# A two-helix minibinder against a Corallincola DUF4878 protein

The target is a DUF4878 domain-containing protein from Corallincola.

Target sequence: MKARRINALISLLCAFLLLTGCEEKVSTPEQAAIDFFAAIYIRADVNEATKYCMPELAELLVHYRSAHSVKRHVVGLSMNDVELTLSDTDADFFRKVATQAQVTVHFKGKIDGGVREDERTVIVVKKGLEWYVESIKPDIFMTNG

Starting binder: SELKERIQALYQVYQELKSALRYLERGFPGDRAAQEAVAEAKEALFGYIYRLYLEWEREEAQQ

Here is the predicted structure of the unmutated complex.
């Protein structure tokens, strides 16, 4: 009886450790960038997107209000049916020292019914233990055309 | 530390080299000489930063 209860408590503790070991909450530059664009392009939820970015960018998003306007005027990419992937990743040692990083996100989706691929680079900054999108780097090809 | 700050500053420069290479690949895909020149600088800077990082990590382990 007591040996079975001790084994059940050990099993329960192991289950709790496994649950806490399922880590999606580690903040990384890449996850912040993906969450930011997913809020805009997949979930169409600008209020959610503001949670992933620094106050100045959040104010800009609120100014434009809708995901449609944010796509057009803040990101400069009016794409639908979007799949987001990472175009590259930096070596892990940079994250141990960096408080600022750049993340390039690859977009695949539709513009005017045609399949298109594009990318955007964001500057992300570490504040406390969390990473936040500070700004979207200007895309020189956007301004040309 | 001073070494940590130098690594951080050089990492930002490295990020700009990556950006410049991406610009060349998208806008000038046929100019392999320009692309290779920037890629070589990027790889050299990466190696230098990595050596500084190993030095910083050794200093942190001794502290």
């Amino acid at each position: 009886m007591k040996a079975r209860r001790i084994n059940a408590l050990i099993s329960l503790l192991c289950a709790f450790l496994l649950l806490t070991g399922c880590e999606e909450k580690v903040s990384t530059p890449e996850q912040a960038a993906i969450d930011f664009f997913a809020a805009i392009y997949i979930r169409a939820d600008v209020n959610e997107a503001t949670k992933y970015c620094m106050p100045e960018l959040a104010e800009l998003l609120v100014h434009y209000r809708s995901a449609h306007s944010v796509k057009r005027h803040v990101v400069g990419l009016s794409m639908n049916d979007v799949e987001l992937t990472l175009s590259d990743t930096d070596a892990d040692f940079f994250r141990k020292v960096a408080t600022q990083a750049q993340v390039t996100v690859h977009f695949k989706g539709k513009i005017d019914g045609g399949v298109r691929e594009d990318e955007r680079t964001v500057i992300v900054v570490k504040k406390g233990l969390e990473w936040y999108v500070e700004s979207i780097k200007p895309d020189i090809f956007m301004t040309n055309g | 530390s001073e070494l940590k700050e130098r690594i951080q500053a050089l990492y930002q420069v490295y990020q700009e080299l990556k950006s410049a290479l991406r610009y060349l690949e998208r806008g000038f895909p046929g100019d392999r000489a320009a692309q290779e020149a920037v890629a070589e600088a990027k790889e050299a800077l990466f190696g230098y930063i990595y050596r500084l990082y190993l030095e910083w990590e050794r200093e942190e382990a001794q502290q």

The site includes a helical stretch with Phe93, Phe94, Lys96 and Val97, loops bearing Asp88, Asp90, Lys137 and Asp139, and strands bearing Gln102, Asp118 and Glu119. The binder has 63 residues, so all higher numbers belong to the target.

Every structure and binding outcome here is computed, not measured. Each design modifies the current lead, initially the starting binder, and its changes are kept only if it takes over that role.

## 1. Position 18

Under the change of lysine 18 to glutamate, predicted affinity moves downward. In the binder's first helix, Lys18 forms salt bridges with the target's Asp88 and Asp90. Glutamate puts a negative charge beside these carboxylates, probably turning attraction into repulsion.

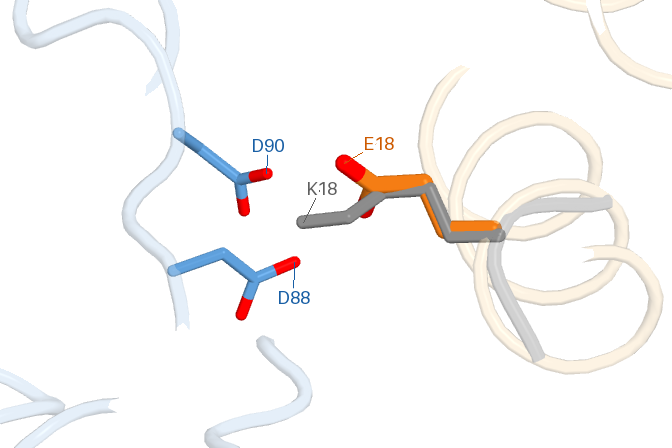
Lysine 18 to glutamate near Asp88 and Asp90, with the old side chain gray, the new one orange and target residues blue. In every panel, a dashed line is a polar contact in that particular model; the text counts only contacts that most of the models share.

## 2. Position 14

Here changing tyrosine 14 to tryptophan raises predicted binding. The tyrosine, in the first helix, rests against the target's Phe94. The larger indole keeps that contact and also reaches Asp90, plausibly burying more surface. This design becomes the current lead.

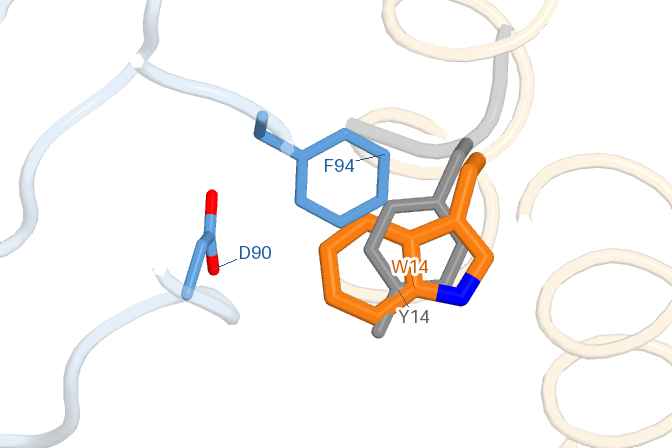
Tyrosine 14 to tryptophan, with target Asp90 and Phe94.

## 3. Position 49

If isoleucine 49 is changed to serine, the binder is expected to bind about equally well. Either side chain touches the target's Phe93 and Phe94 from the second helix, suggesting that isoleucine's hydrophobic bulk is dispensable. The lead retains Ile49.

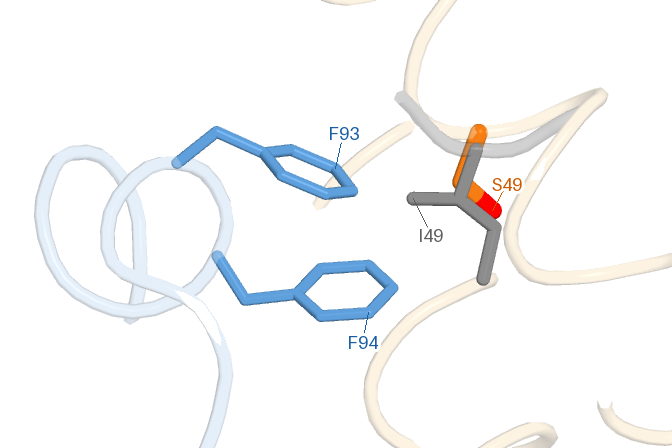
Isoleucine 49 to serine, with target Phe93 and Phe94.

## 4. Positions 18 and 26

With lysine 18 to aspartate and arginine 26 to glutamine, the binder is predicted to associate far less readily than the current lead. Lys18 pairs with Asp88 and Asp90, and Arg26 with Asp118, Glu119 and Asp139. The variant cannot be placed reliably on the target. Losing positive charge at both acidic patches is a likely cause, though neither change is isolated.

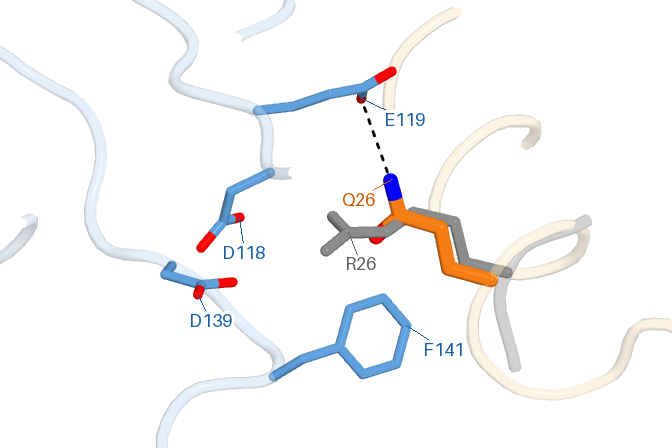
Arginine 26 to glutamine, with target Asp118, Glu119, Asp139 and Phe141.

## 5. Positions 53 and 57

The prediction for tyrosine 53 to glutamate with glutamate 57 to aspartate is a large loss. In the second helix, Tyr53 covers the target's Phe93, Lys96 and Val97, whereas glutamate meets only Phe94. Asp57 forms a salt bridge with Lys96, which Glu57 only grazed, but Tyr11 and Lys18 lose Asp90. The new ion pair may be poor compensation for the ring.

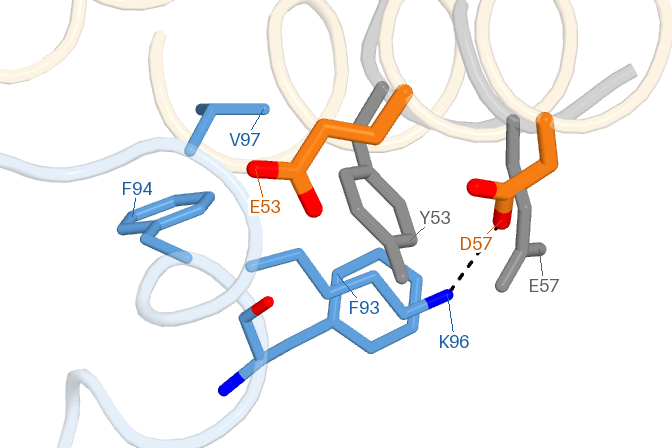
Tyrosine 53 to glutamate and glutamate 57 to aspartate, with target Phe93, Phe94, Lys96 and Val97.

## 6. Position 50

Under the change of tyrosine 50 to valine, computed affinity falls. Valine still touches the target's Phe93, but Ile49 loses that ring and Trp14 loses Phe94. The larger tyrosine may help seat the surrounding hydrophobic cluster.

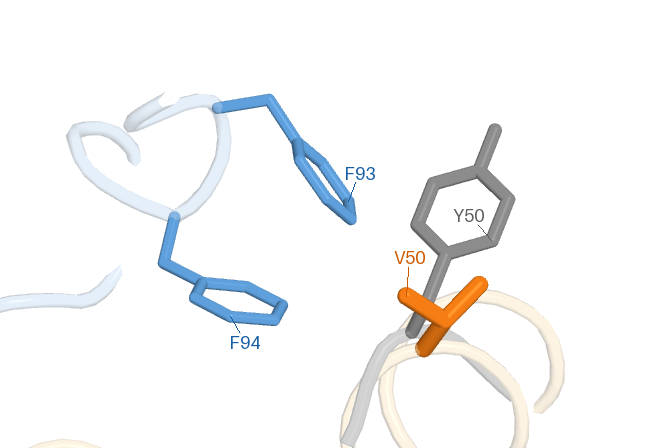
Tyrosine 50 to valine, with target Phe93 and Phe94.

## 7. Positions 8 and 19

Here glutamine 8 to histidine and serine 19 to valine keep predicted binding roughly steady. Gln8 hydrogen-bonds to the target's backbone at Val97, while histidine bonds at Thr99 and lies along Ala98 to Gln100, perhaps an even trade. Position 19 makes only glancing contact before and after. Neither change is kept.

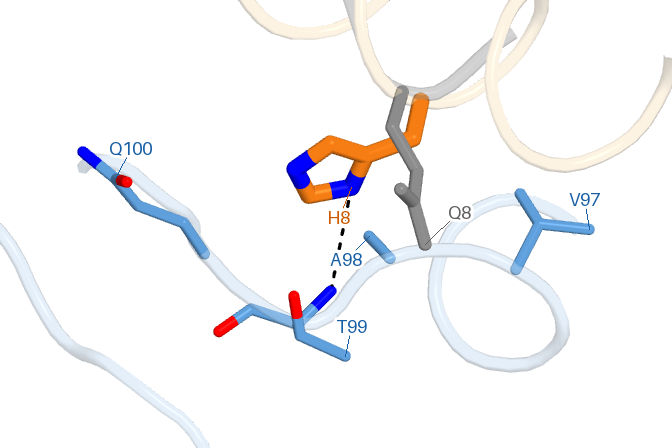
Glutamine 8 to histidine, with target Val97, Ala98, Thr99 and Gln100.

## 8. Positions 4 and 16

If lysine 4 is changed to arginine and glutamate 16 to leucine, the binder is expected to bind far worse. Arginine preserves the contact with the target's Val97. Leucine, however, cannot reproduce Glu16's hydrogen bond to Gln102 or salt bridge with Lys137, and finds no lasting partner. That is the likelier cause, although untested alone.

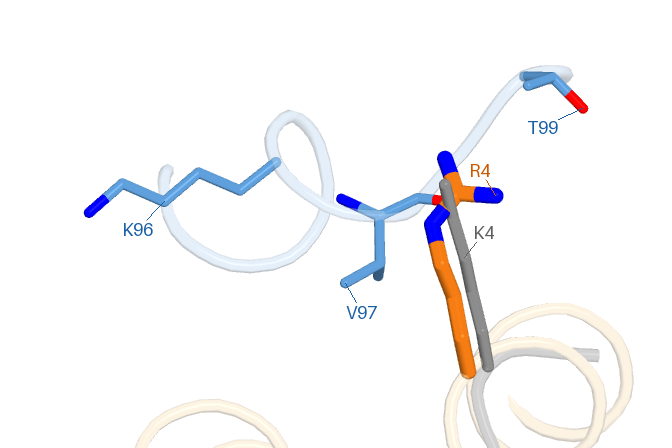
Lysine 4 to arginine, with target Lys96, Val97 and Thr99.

## 9. Positions 15 and 50

With glutamine 15 to threonine and tyrosine 50 to valine, predicted association is far weaker. The shorter threonine still touches the target's Gln102, but loses Gln15's hydrogen bond to that residue's backbone and its contact with Ala101. Tyr11 also lets go of Asp90. Val50, again touching Phe93, cost less alone, so threonine probably adds to the damage.

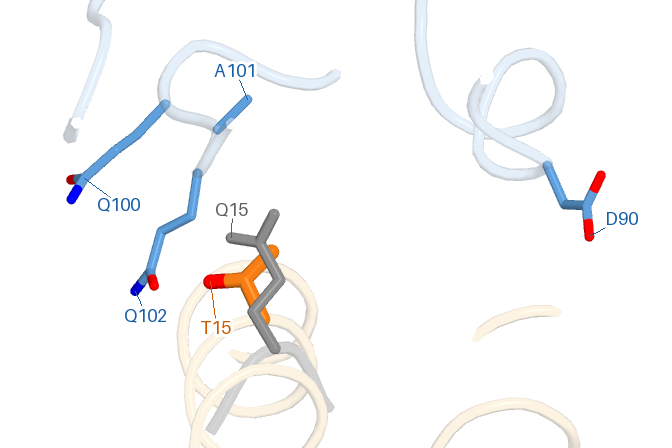
Glutamine 15 to threonine, with target Asp90, Gln100, Ala101 and Gln102.

## 10. Position 18

The computed result for lysine 18 to histidine is a large loss. Shorter and mostly neutral, histidine offers a hydrogen bond to Asp88 in place of the salt bridges with Asp88 and Asp90. The binder's Tyr11 and Trp14 also lose packing. As with glutamate, the missing positive charge appears to matter.

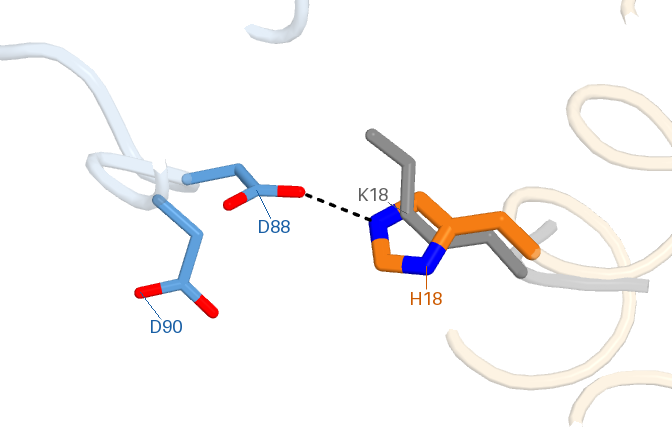
Lysine 18 to histidine, with target Asp88 and Asp90.

## 11. Positions 26 and 56

Under arginine 26 to tryptophan and tryptophan 56 to isoleucine, predicted affinity drops sharply. Trp26 gives up the salt bridges with Asp118, Glu119 and Asp139, and scarcely reaches Phe141, against which arginine lay. Ile56 merely brushes Val97, where tryptophan made firm contact. Either loss could be responsible.

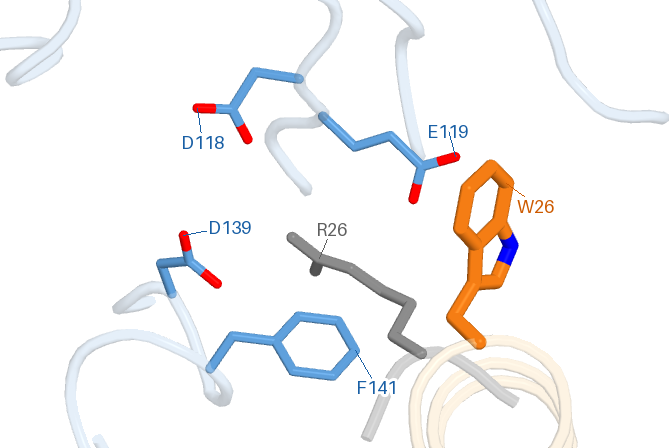
Arginine 26 to tryptophan, with target Asp118, Glu119, Asp139 and Phe141.

## 12. Positions 46 and 53

Here phenylalanine 46 to glutamate and tyrosine 53 to phenylalanine raise predicted binding. Glu46 stays against the target's Phe93 and Phe94 but loses Ala91. Phe53 keeps tyrosine's contacts with Phe93, Lys96 and Val97, so the hydroxyl appears unnecessary. The contacts do not explain the gain, and both changes enter the current lead together.

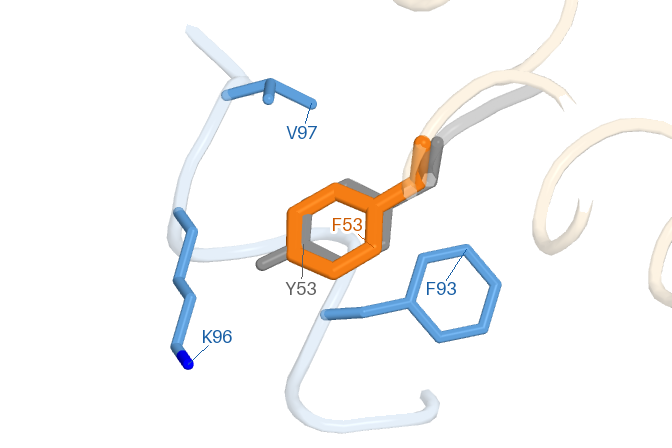
Tyrosine 53 to phenylalanine, with target Phe93, Lys96 and Val97.

## 13. Positions 7 and 49

If isoleucine 7 is changed to valine and isoleucine 49 to serine, the binder is expected to bind better. Val7 adds the target's Phe94 to its Val97 contact, Ser49 retains Phe93 and Phe94, and Tyr11 gains a hydrogen bond to Arg95. Smaller side chains may let the helices settle closer. Ser49 alone was neutral in an earlier lead, so the gain may come from Val7 or the combination. Both join the current lead.

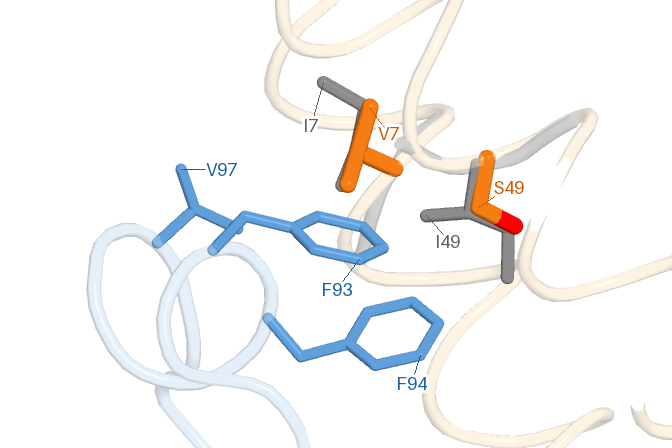
Isoleucine 7 to valine and isoleucine 49 to serine, with target Phe93, Phe94 and Val97.

## 14. Positions 15 and 18

With glutamine 15 to asparagine and lysine 18 to isoleucine, the binder is predicted to associate far less readily. Asparagine loses Ala101 and the hydrogen bond to Gln102's backbone, perhaps for lack of reach. Isoleucine cannot form a salt bridge with Asp90, from which Tyr11 and Trp14 also withdraw. Both changes may contribute.

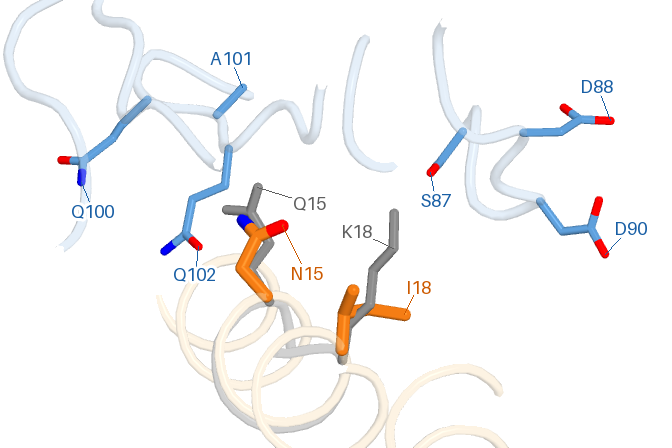
Glutamine 15 to asparagine and lysine 18 to isoleucine, with target Ser87, Asp88, Asp90, Gln100, Ala101 and Gln102.

## 15. Position 23

The prediction for tyrosine 23 to phenylalanine is essentially no change. Either ring lies against the target's Ile140 and Phe141, suggesting that the hydroxyl adds little at this nonpolar patch. Tyr23 stays.

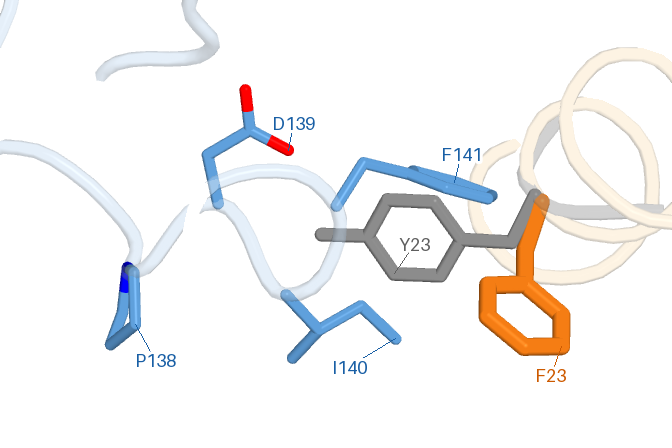
Tyrosine 23 to phenylalanine, with target Pro138, Asp139, Ile140 and Phe141.

## 16. Position 49

Under the change of serine 49 to phenylalanine, computed affinity falls steeply. The ring touches the target's Phe94 but loses Phe93, while Lys4 parts from Val97 and Tyr11 loses packing against Arg95 and Ala101. A space that accepts serine or isoleucine may be too tight for an aromatic ring.

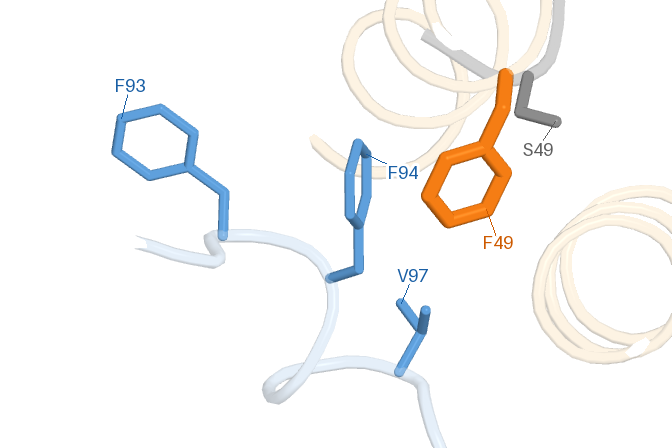
Serine 49 to phenylalanine, with target Phe93, Phe94 and Val97.

## 17. Positions 16 and 49

Here glutamate 16 to histidine and serine 49 to asparagine greatly lower predicted binding. Histidine loses the salt bridge with Lys137 and only skims Gln102, glutamate's hydrogen-bond partner. Asparagine makes just marginal contact with Phe93 and Phe94, where serine sat closely. Their separate effects are unresolved.

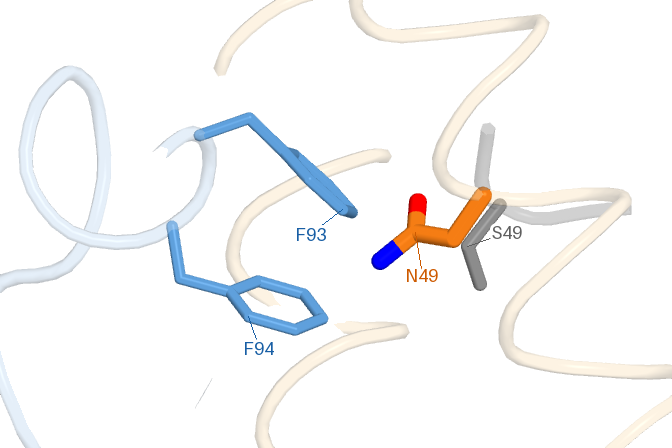
Serine 49 to asparagine, with target Phe93 and Phe94.

## What the target wants from a binder

The best design overall is design 13, which carries Val7, Trp14, Glu46, Ser49 and Phe53. It is predicted to bind far better than the starting binder, with a confidently modelled interface.

Final binder: SELKERVQALYQVWQELKSALRYLERGFPGDRAAQEAVAEAKEALEGYSYRLFLEWEREEAQQ

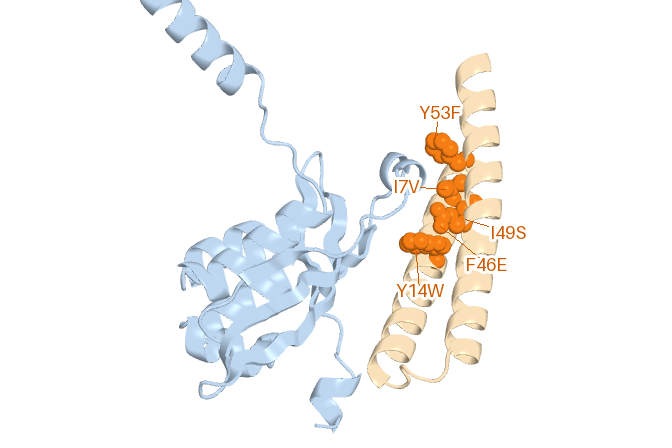
The final complex, with the target pale blue, the binder pale orange and side chains that differ from the start as orange spheres.

The predictions favor a closely fitted cover for the target's Phe93, Phe94 and Val97. Tryptophan suits binder position 14, tyrosine 50 and an aromatic ring 53, with Val7 and a compact residue at 49 alongside. Tyr11, never varied, links this cluster to Asp90 and Arg95. At the other end of the site, either tyrosine or phenylalanine at 23 serves Ile140 and Phe141.

Around this cluster, the predictions favor complementary charges: Lys18 for Asp90, Arg26 for Asp118, Glu119 and Asp139, and Glu16 for Lys137. Gln15 supplies the reach to bond with Gln102's backbone. The evidence is most direct for Lys18, since the others change only in pairs.

They disfavor neutralizing or reversing these charges, shortening Gln15, placing phenylalanine at 49 or shrinking Tyr50 to valine, and, less certainly, removing the rings at 53 and 56.